User: What is the target?

Expert: It is an MPN domain-containing protein from Monodopsidaceae, possibly just one domain of it. The binder is a nanobody.

User: These are the starting sequences.

Target: MVELQALPTLKILLHTAKYPHAEVCGLLLGPVNDVPIIDDAVPLFHHITVGPLMETAFLMVEQYANSEGKRLAGFYHAAAQANGPETHPFMVTLVGKELASHRPDAILLRVKNEALSSRAAVPFEVLPLPGVEGAPKVEPVTVSPRGIQAFDQVSGNGKFAACRSLVDMDEHFDDARRDFRNRHIGDYL

Nanobody: QVKLEESGGGLVQAGGSLRLSCAASGSTFSDYVMGWFRQAPGKEREFVADIPRNDASTYYADSVKGRFTIYRDNYKNTVYLQMNSLKPEDTAVYYCNAYDKRIGRDYWGQGTQVTVSS

Here is the predicted structure of the unmutated complex.
Amino acid sequence: MVELQALPTLKILLHTAKYPHAEVCGLLLGPVNDVPIIDDAVPLFHHITVGPLMETAFLMVEQYANSEGKRLAGFYHAAAQANGPETHPFMVTLVGKELASHRPDAILLRVKNEALSSRAAVPFEVLPLPGVEGAPKVEPVTVSPRGIQAFDQVSGNGKFAACRSLVDMDEHFDDARRDFRNRHIGDYL
Amino acid sequence: QVKLEESGGGLVQAGGSLRLSCAASGSTFSDYVMGWFRQAPGKEREFVADIPRNDASTYYADSVKGRFTIYRDNYKNTVYLQMNSLKPEDTAVYYCNAYDKRIGRDYWGQGTQVTVSS
């Protein structure tokens, strides 16, 4: 059973909140010696990205993961909140195929936009990786209650400073001074 | 790695009080954000209160604000939850949480049952 820790939970939810009118995606990291745990996330894209930039992003995230003693564990995707979920979006196809070439056992997490306004359901679900046959489906994902609570705190009362401060790889490519590692986000936990 | 052991749960009538304790062992207690969460039957685990490692303001869920008080004793490596004016809706398993910001890890206790009867 996969366990999504507080930090990746918060980063993913902030990414969706920062770009509510766009689909977003990013990579999931976990410790090399504890496969069921996802303990970080790296926001990547909020618009459709071409192959060379995607390859560069993967290399940078892999280097970051290695420096932290972590490995690529999966990726996450959220459809635009103004549109319904897409069955097979281009972003999922492109990012999923690139990740599968590195980690065929990686998971795909979809952010359930319909669950973001209600706490009756877990806001994530597992989807099949595109182009990977026989990939295991990880049906239950345990989500950190601390991560959910932290998101509710920073999004309450219309205060969005944490959302605006989150950096994805698109933003890093536009301005390298903006740090895609988002080490400051842990301060909200 | 830190180990957390809750105590102080039990059965109490509505309007009564309980104090939960959570003893931490095996690491530097003062480095953690300590907190309490609870889980009622058939519901998701929900936040109750936390207390930051740096003596910043405590924070409470709206449903318990004014009735519950979290505090910590760094000499005893213990965090407490004082629960006053208890309601049947407070019936749940209460979990102690320690969060290590340096490594992004949550640690959880086994939980202690609190039952509030009318």
């Amino acid at each position: 059973m996969v366990e999504l820790q507080a930090l990746p939970t918060l980063k993913i939810l902030l990414h969706t909140a920062k770009y509510p009118h766009a689909e977003v995606c990013g990579l999931l990291l976990g410790p090399v010696n504890d496969v069921p745990i996802i303990d970080d996330a790296v926001p990547l894209f909020h618009h459709i990205t071409v192959g060379p930039l995607m390859e560069t992003a993967f290399l940078m995230v892999e280097q970051y993961a290695n420096s932290e003693g972590k490995r690529l564990a999966g990726f996450y995707h959220a459809a635009a909140q103004a549109n319904g979920p897409e069955t097979h979006p281009f972003m999922v196809t492109l990012v999923g195929k690139e990740l599968a070439s590195h980690r065929p056992d990686a998971i795909l997490l979809r952010v359930k936009n319909e669950a973001l306004s209600s706490r009756a359901a877990v806001p994530f679900e597992v989807l099949p990786l595109p182009g990977v046959e026989g990939a295991p489906k990880v049906e239950p994902v345990t989500v950190s209650p601390r991560g959910i609570q932290a998101f509710d705190q920073v999004s309450g009362n219309g205060k969005f400073a944490a959302c605006r401060s989150l950096v994805d790889m698109d933003e890093h490519f536009d301005d390298a001074r903006r740090d895609f590692r988002n080490r400051h986000i842990g301060d909200y936990l | 790695q830190v180990k957390l052991e809750e105590s102080g749960g039990g059965l109490v009538q509505a309007g009564g009080s309980l104090r939960l304790s959570c003893a931490a062992s095996g690491s530097t207690f003062s480095d953690y954000v300590m907190g309490w969460f609870r889980q009622a039957p058939g519901k998701e685990r929900e936040f109750v209160a936390d207390i930051p490692r740096n003596d910043a303001s405590t924070y409470y869920a709206d449903s318990v604000k004014g009735r519950f008080t979290i505090y910590r004793d760094n000499y005893k490596n213990t965090v407490y939850l004082q629960m006053n004016s208890l309601k049947p809706e407070d019936t749940a398993v209460y979990y102690c949480n320690a969060y290590d910001k340096r490594i992004g890890r949550d640690y959880w206790g086994q939980g202690t049952q609190v039952t509030v009867s009318s």

Where is the site?

Expert: It spans the target's N-terminal residues around Gln5, a strand carrying Asp39, the stretch from Ser144 to Gln153, and the C-terminal end around Leu189. Numbering is sequential along each chain, not by an antibody scheme. All structures and effects here are model predictions, untested by experiment.

User: Tell me if the nanobody mutation Asp106→Glu compromises binding.

Expert: It doesn't; predicted binding is far stronger. The starting design has no reliable placement on the target. Now Glu106, in CDR3, rests against the target's Gln5 and Ala6 and hydrogen-bonds to Ser144 and the Ala6 backbone, while its own backbone bonds to Gln5. The extra methylene probably brings the carboxylate within reach of its partners. This becomes the reference, the best design so far, on which the next step builds.

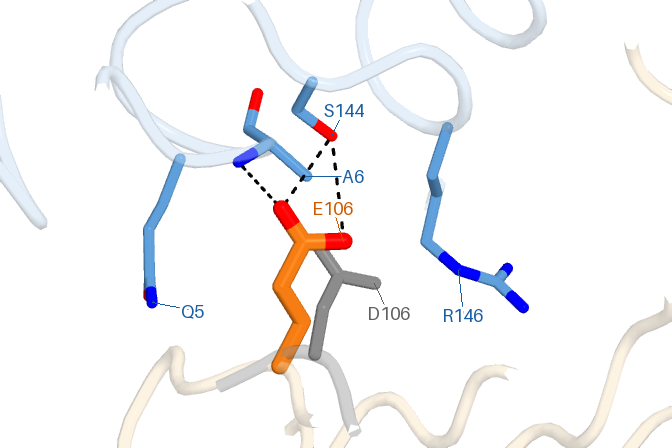
Asp106→Glu beside the target's Gln5, Ala6, Ser144 and Arg146, with the old side chain gray, the new one orange and target residues blue. In every panel, a dashed line is a polar contact in that particular model; the text follows the consensus of the predictions, so the two can differ.

User: Would the nanobody bind better or worse after Arg102→Lys?

Expert: Neither, it is expected to be similar. Neither side chain keeps a lasting target contact at this CDR3 position, so the reference stays.

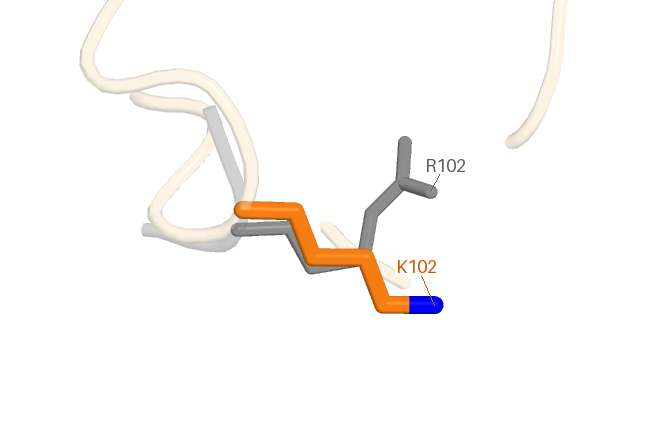
Arg102→Lys, with no target residue near enough to draw.

User: Is the Val33→Ser variant predicted to strengthen or weaken binding?

Expert: To strengthen it greatly. Val33 in CDR1 only grazes the target's Arg146 and Leu189, whereas serine hydrogen-bonds to the Leu189 backbone. The nanobody's Glu44 also gains contact with the target's Ala121. Shedding valine's branched bulk may allow a closer fit. Ser33 joins the reference.

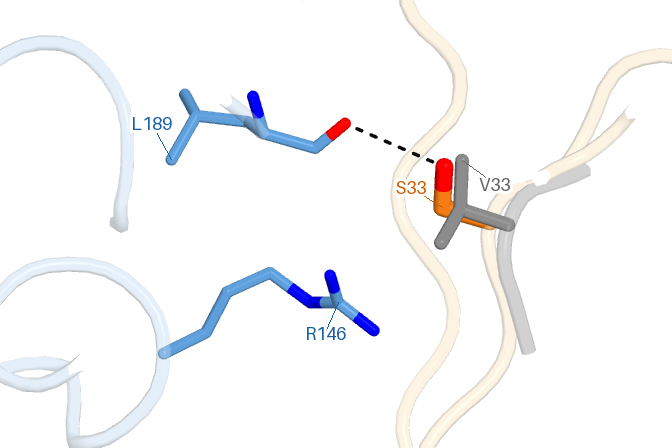
Val33→Ser near the target's Arg146 and Leu189.

User: Is Arg105→His a gain-of-affinity mutation?

Expert: No, predicted affinity is about unchanged. Arg105 in CDR3 lies against the target's Pro31 and forms a salt bridge with Asp39. Histidine stays against Asp39 and hydrogen-bonds to it and to Gln5, apparently an even trade. The reference keeps arginine.

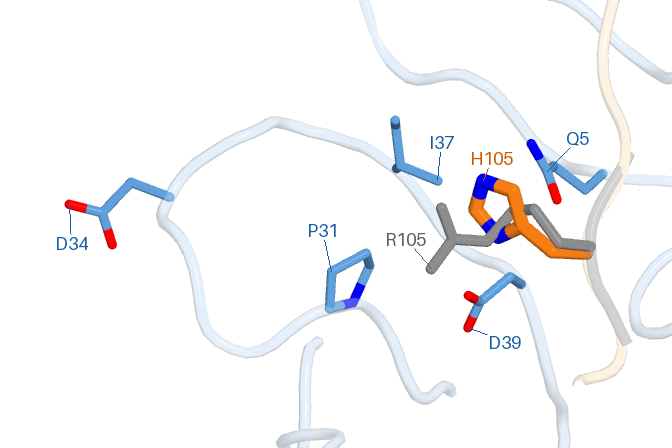
Arg105→His among the target's Gln5, Pro31, Ile37 and Asp39.

User: Would Ser33→Ala be considered an affinity-maturing change?

Expert: No, modelled affinity stays roughly flat. Alanine only brushes the target's Arg146 and Leu189, and both the hydrogen bond to Leu189 and the Glu44 contact with Ala121 disappear. That suggests serine's advantage over valine lies mostly in its small size. Ser33 stays.

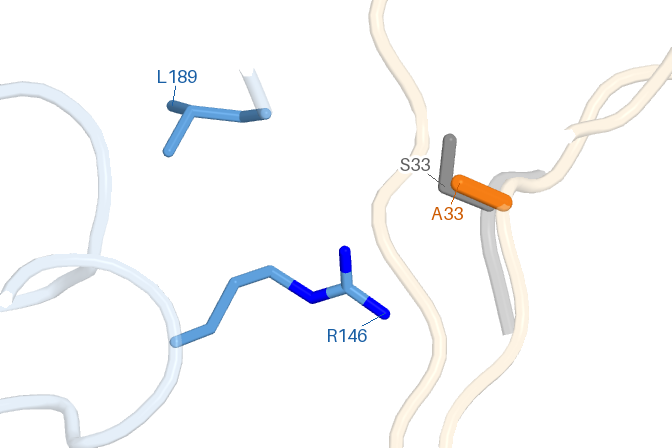
Ser33→Ala near the target's Arg146 and Leu189.

User: What happens to binding if we go with Lys101→Tyr and Arg105→Leu?

Expert: It is predicted to get far weaker. In the reference, Lys101 in CDR3 lies against the target's Gly186 and Asp187, forming a salt bridge with the latter, while Arg105 pairs with Asp39. The variant has no dependable placement, so its contacts cannot show which mutation is responsible. Both are dropped.

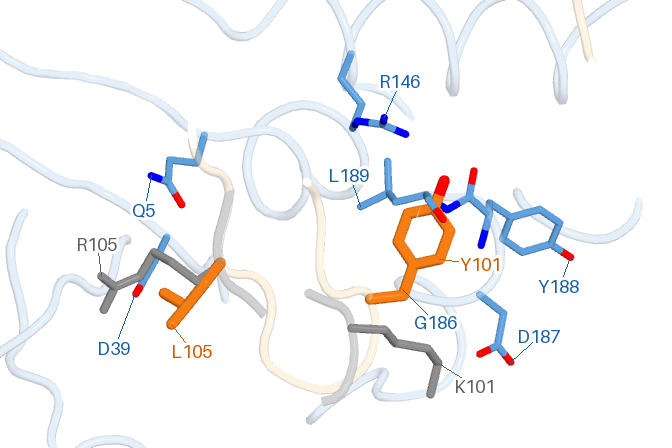
Lys101→Tyr and Arg105→Leu laid onto the reference pose, with the target's Gln5, Asp39, Gly186, Asp187 and Leu189.

User: Tell me if Tyr99→Asp with Gly104→Arg compromises binding.

Expert: Yes, predicted binding is badly compromised. Tyr99 in CDR3 normally rests on the target's Arg146 and Leu189, and Gly104 just skims Gln5 and Asp39. The variant's position on the target is uncertain. Losing the ring could remove useful packing, and replacing glycine could strain the loop, but the effects can't be separated. Neither mutation is kept.

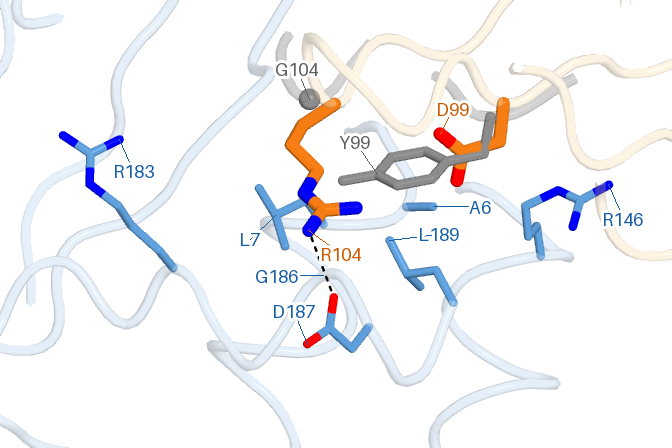
Tyr99→Asp and Gly104→Arg, with the target's Ala6, Leu7, Arg146, Asp187 and Leu189.

User: Would it bind better or worse after Tyr99→Trp?

Expert: Neither, the prediction is much the same. Tryptophan retains the contacts with the target's Arg146 and Leu189, reaches Leu7 and hydrogen-bonds to the Gly186 backbone. Meanwhile the nanobody's Ser33 loses its bond to Leu189, and Glu44 leaves Ala121. A larger aromatic ring seems to fit without net benefit, so Tyr99 stays.

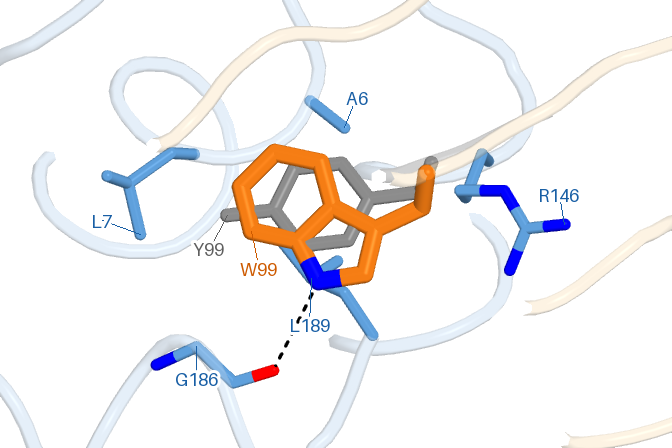
Tyr99→Trp among the target's Leu7, Arg146, Gly186 and Leu189.

User: Is the variant with Met34→Tyr and Glu106→Leu predicted to strengthen or weaken binding?

Expert: To weaken it greatly. Met34 in CDR1 has only a glancing contact with the target's Arg146, whereas Glu106 bonds to Gln5, Ala6 and Ser144. The variant finds no convincing placement. Leucine's side chain cannot hydrogen-bond, a plausible cause, though a bulky tyrosine at 34 could also disturb the nanobody. The reference stands.

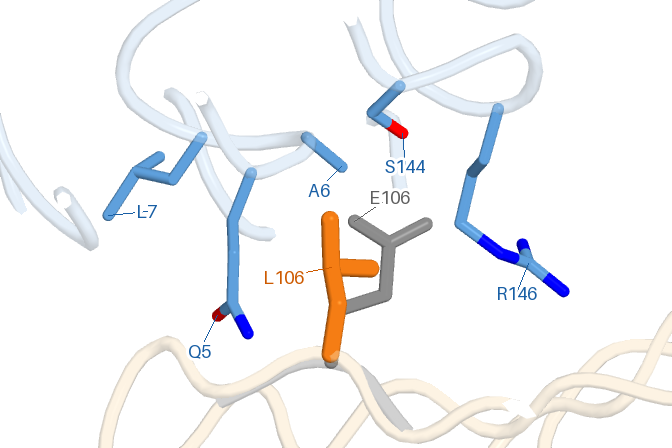
Glu106→Leu laid onto the reference pose, near the target's Gln5, Ala6 and Ser144.

User: Is Tyr99→Pro a gain-of-affinity mutation?

Expert: No, it sharply reduces predicted affinity. Proline still touches the target's Arg146 and Leu189, but the nanobody's Glu106 loses its backbone bond to Gln5, and Glu44 loses Ala121. Proline offers less surface than an aromatic ring and constrains the backbone, perhaps reshaping CDR3. It is discarded.

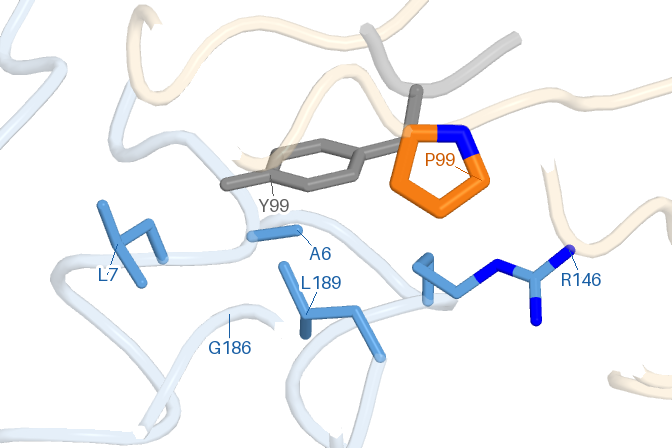
Tyr99→Pro near the target's Arg146, Gly186 and Leu189.

User: Would Asp50→Met with Lys101→Arg be considered affinity-maturing?

Expert: No, the pair erodes modelled affinity. Asp50 in CDR2 forms a salt bridge with the target's Arg146, which methionine merely leans against. Arg101 preserves lysine's Gly186 contact and Asp187 salt bridge and adds a hydrogen bond to the target's Arg183 backbone. The Glu44 contact with Ala121 is lost. Either larger side chain might fit less well, but the contacts don't settle which. Neither carries forward.

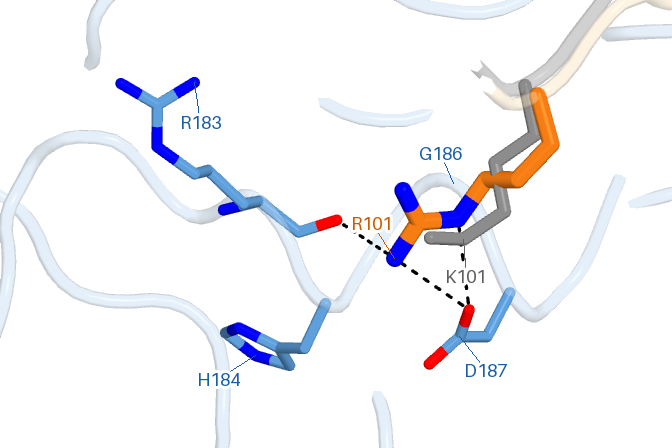
Lys101→Arg beside the target's Arg183, Gly186 and Asp187.

User: What happens to binding if we go with Tyr59→Thr and Lys101→His?

Expert: It is predicted to improve. Tyr59 in CDR2 rests on the target's Gln153, which threonine hardly reaches. His101 gives up the Asp187 salt bridge, but hydrogen-bonds to the backbones of Gly186 and Leu189 and nestles against Leu189. A compact polar ring may suit the target's C-terminal end, though neither mutation can be credited alone. Both enter the reference.

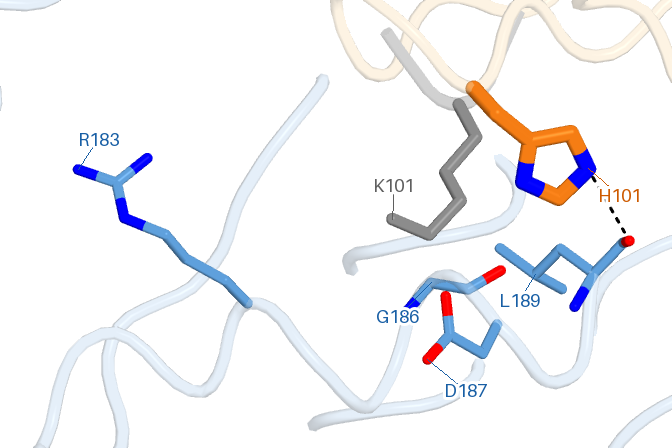
Lys101→His beside the target's Gly186, Asp187 and Leu189.

User: Tell me if Asp50→Ser compromises binding.

Expert: No, predicted binding is essentially intact. The salt bridge to the target's Arg146 vanishes, and serine makes no persistent contact in its place. That charge pair appears dispensable here, so its loss alone may not explain the setback with methionine. The reference keeps Asp50.

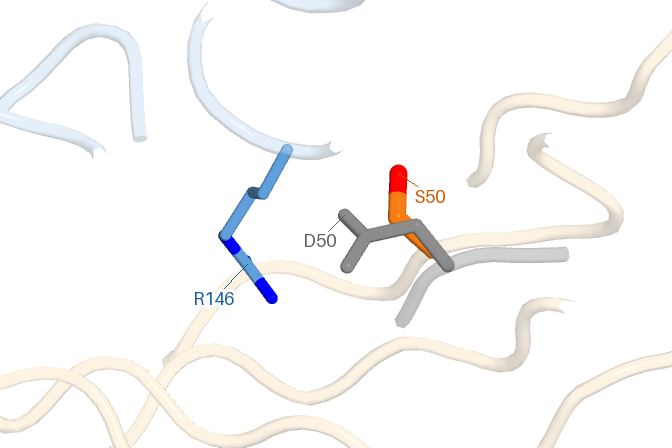
Asp50→Ser near the target's Arg146.

User: Would it bind better or worse after Arg105→Phe?

Expert: Neither, it is expected to be comparable. Phenylalanine trades the salt bridge with the target's Asp39 for packing against Gln5, Ile37 and Asp39. As with histidine, positive charge seems optional at this position. Arg105 stays.

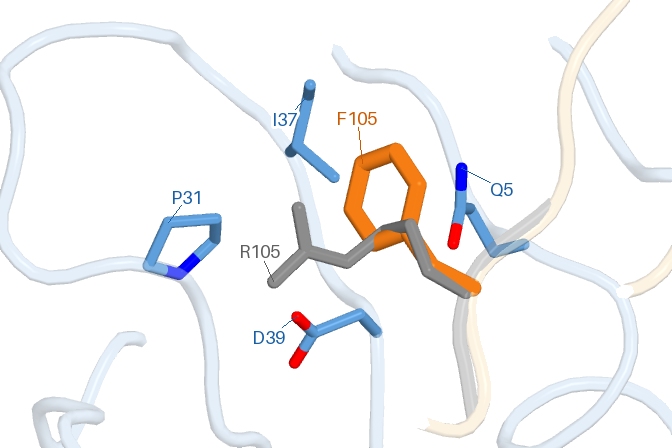
Arg105→Phe among the target's Gln5, Pro31, Ile37 and Asp39.

User: Is the Ile103→Phe variant predicted to strengthen or weaken binding?

Expert: Neither; predicted binding stays about the same. Ile103 in CDR3 only grazes the target's Lys70, and phenylalanine holds no contact, so the added bulk apparently has nothing to rest on. The reference is unchanged.

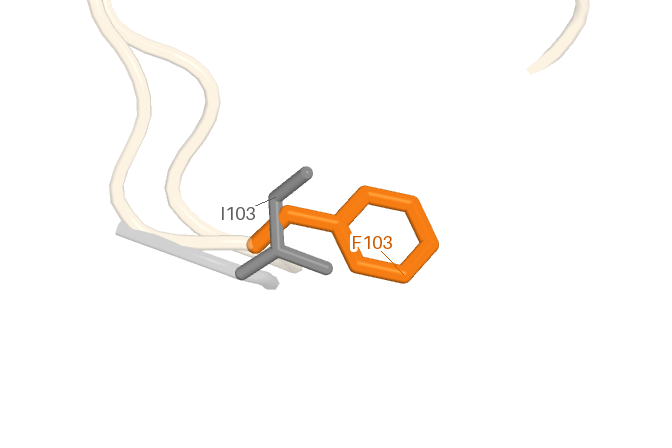
Ile103→Phe, with no target residue near enough to draw.

User: Which design is best overall?

Expert: The one carrying Val33→Ser, Tyr59→Thr, Lys101→His and Asp106→Glu. It is predicted to bind far better than the start, with a confidently modelled interface.

Its sequence is: QVKLEESGGGLVQAGGSLRLSCAASGSTFSDYSMGWFRQAPGKEREFVADIPRNDASTTYADSVKGRFTIYRDNYKNTVYLQMNSLKPEDTAVYYCNAYDHRIGREYWGQGTQVTVSS

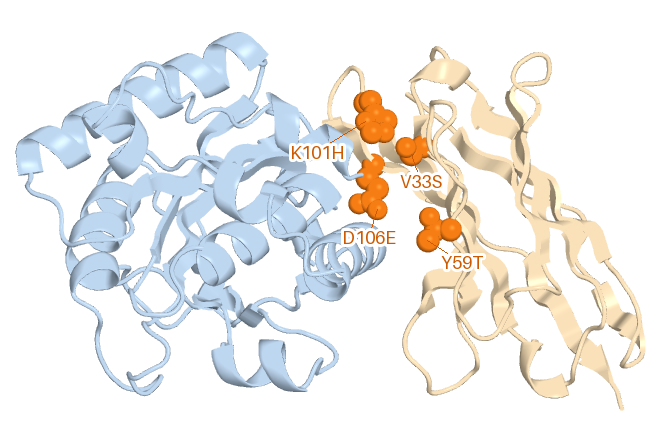
The whole final complex, with the target pale blue, the nanobody pale orange and side chains that differ from the start as orange spheres.

User: What does this target want from a binder?

Expert: The predictions favor glutamate at nanobody position 106, bonding to the target's Gln5, Ala6 and Ser144, and an aromatic ring at 99, over Arg146 and Leu189. They favor a small residue, serine or alanine, at 33. They also favor histidine at 101 against the target's C-terminal end, although it appears only together with Thr59.

Other modelled contacts come from positions no step varies. The nanobody's framework residues Phe37, Arg45 and Trp108 surround the target's Pro145, and Phe47 rests on Gln149. Its Asn97 hydrogen-bonds to the target's Arg146, and its Arg53 pairs with Asp187.

Nanobody positions 102 and 103 seem tolerant, and the salt bridges from 50 and 105 each look replaceable. The predictions argue against aspartate at 106, valine at 33 and proline at 99. They also disfavor Tyr101 with Leu105, Asp99 with Arg104, Tyr34 with Leu106 and, less strongly, Met50 with Arg101, though only as pairs.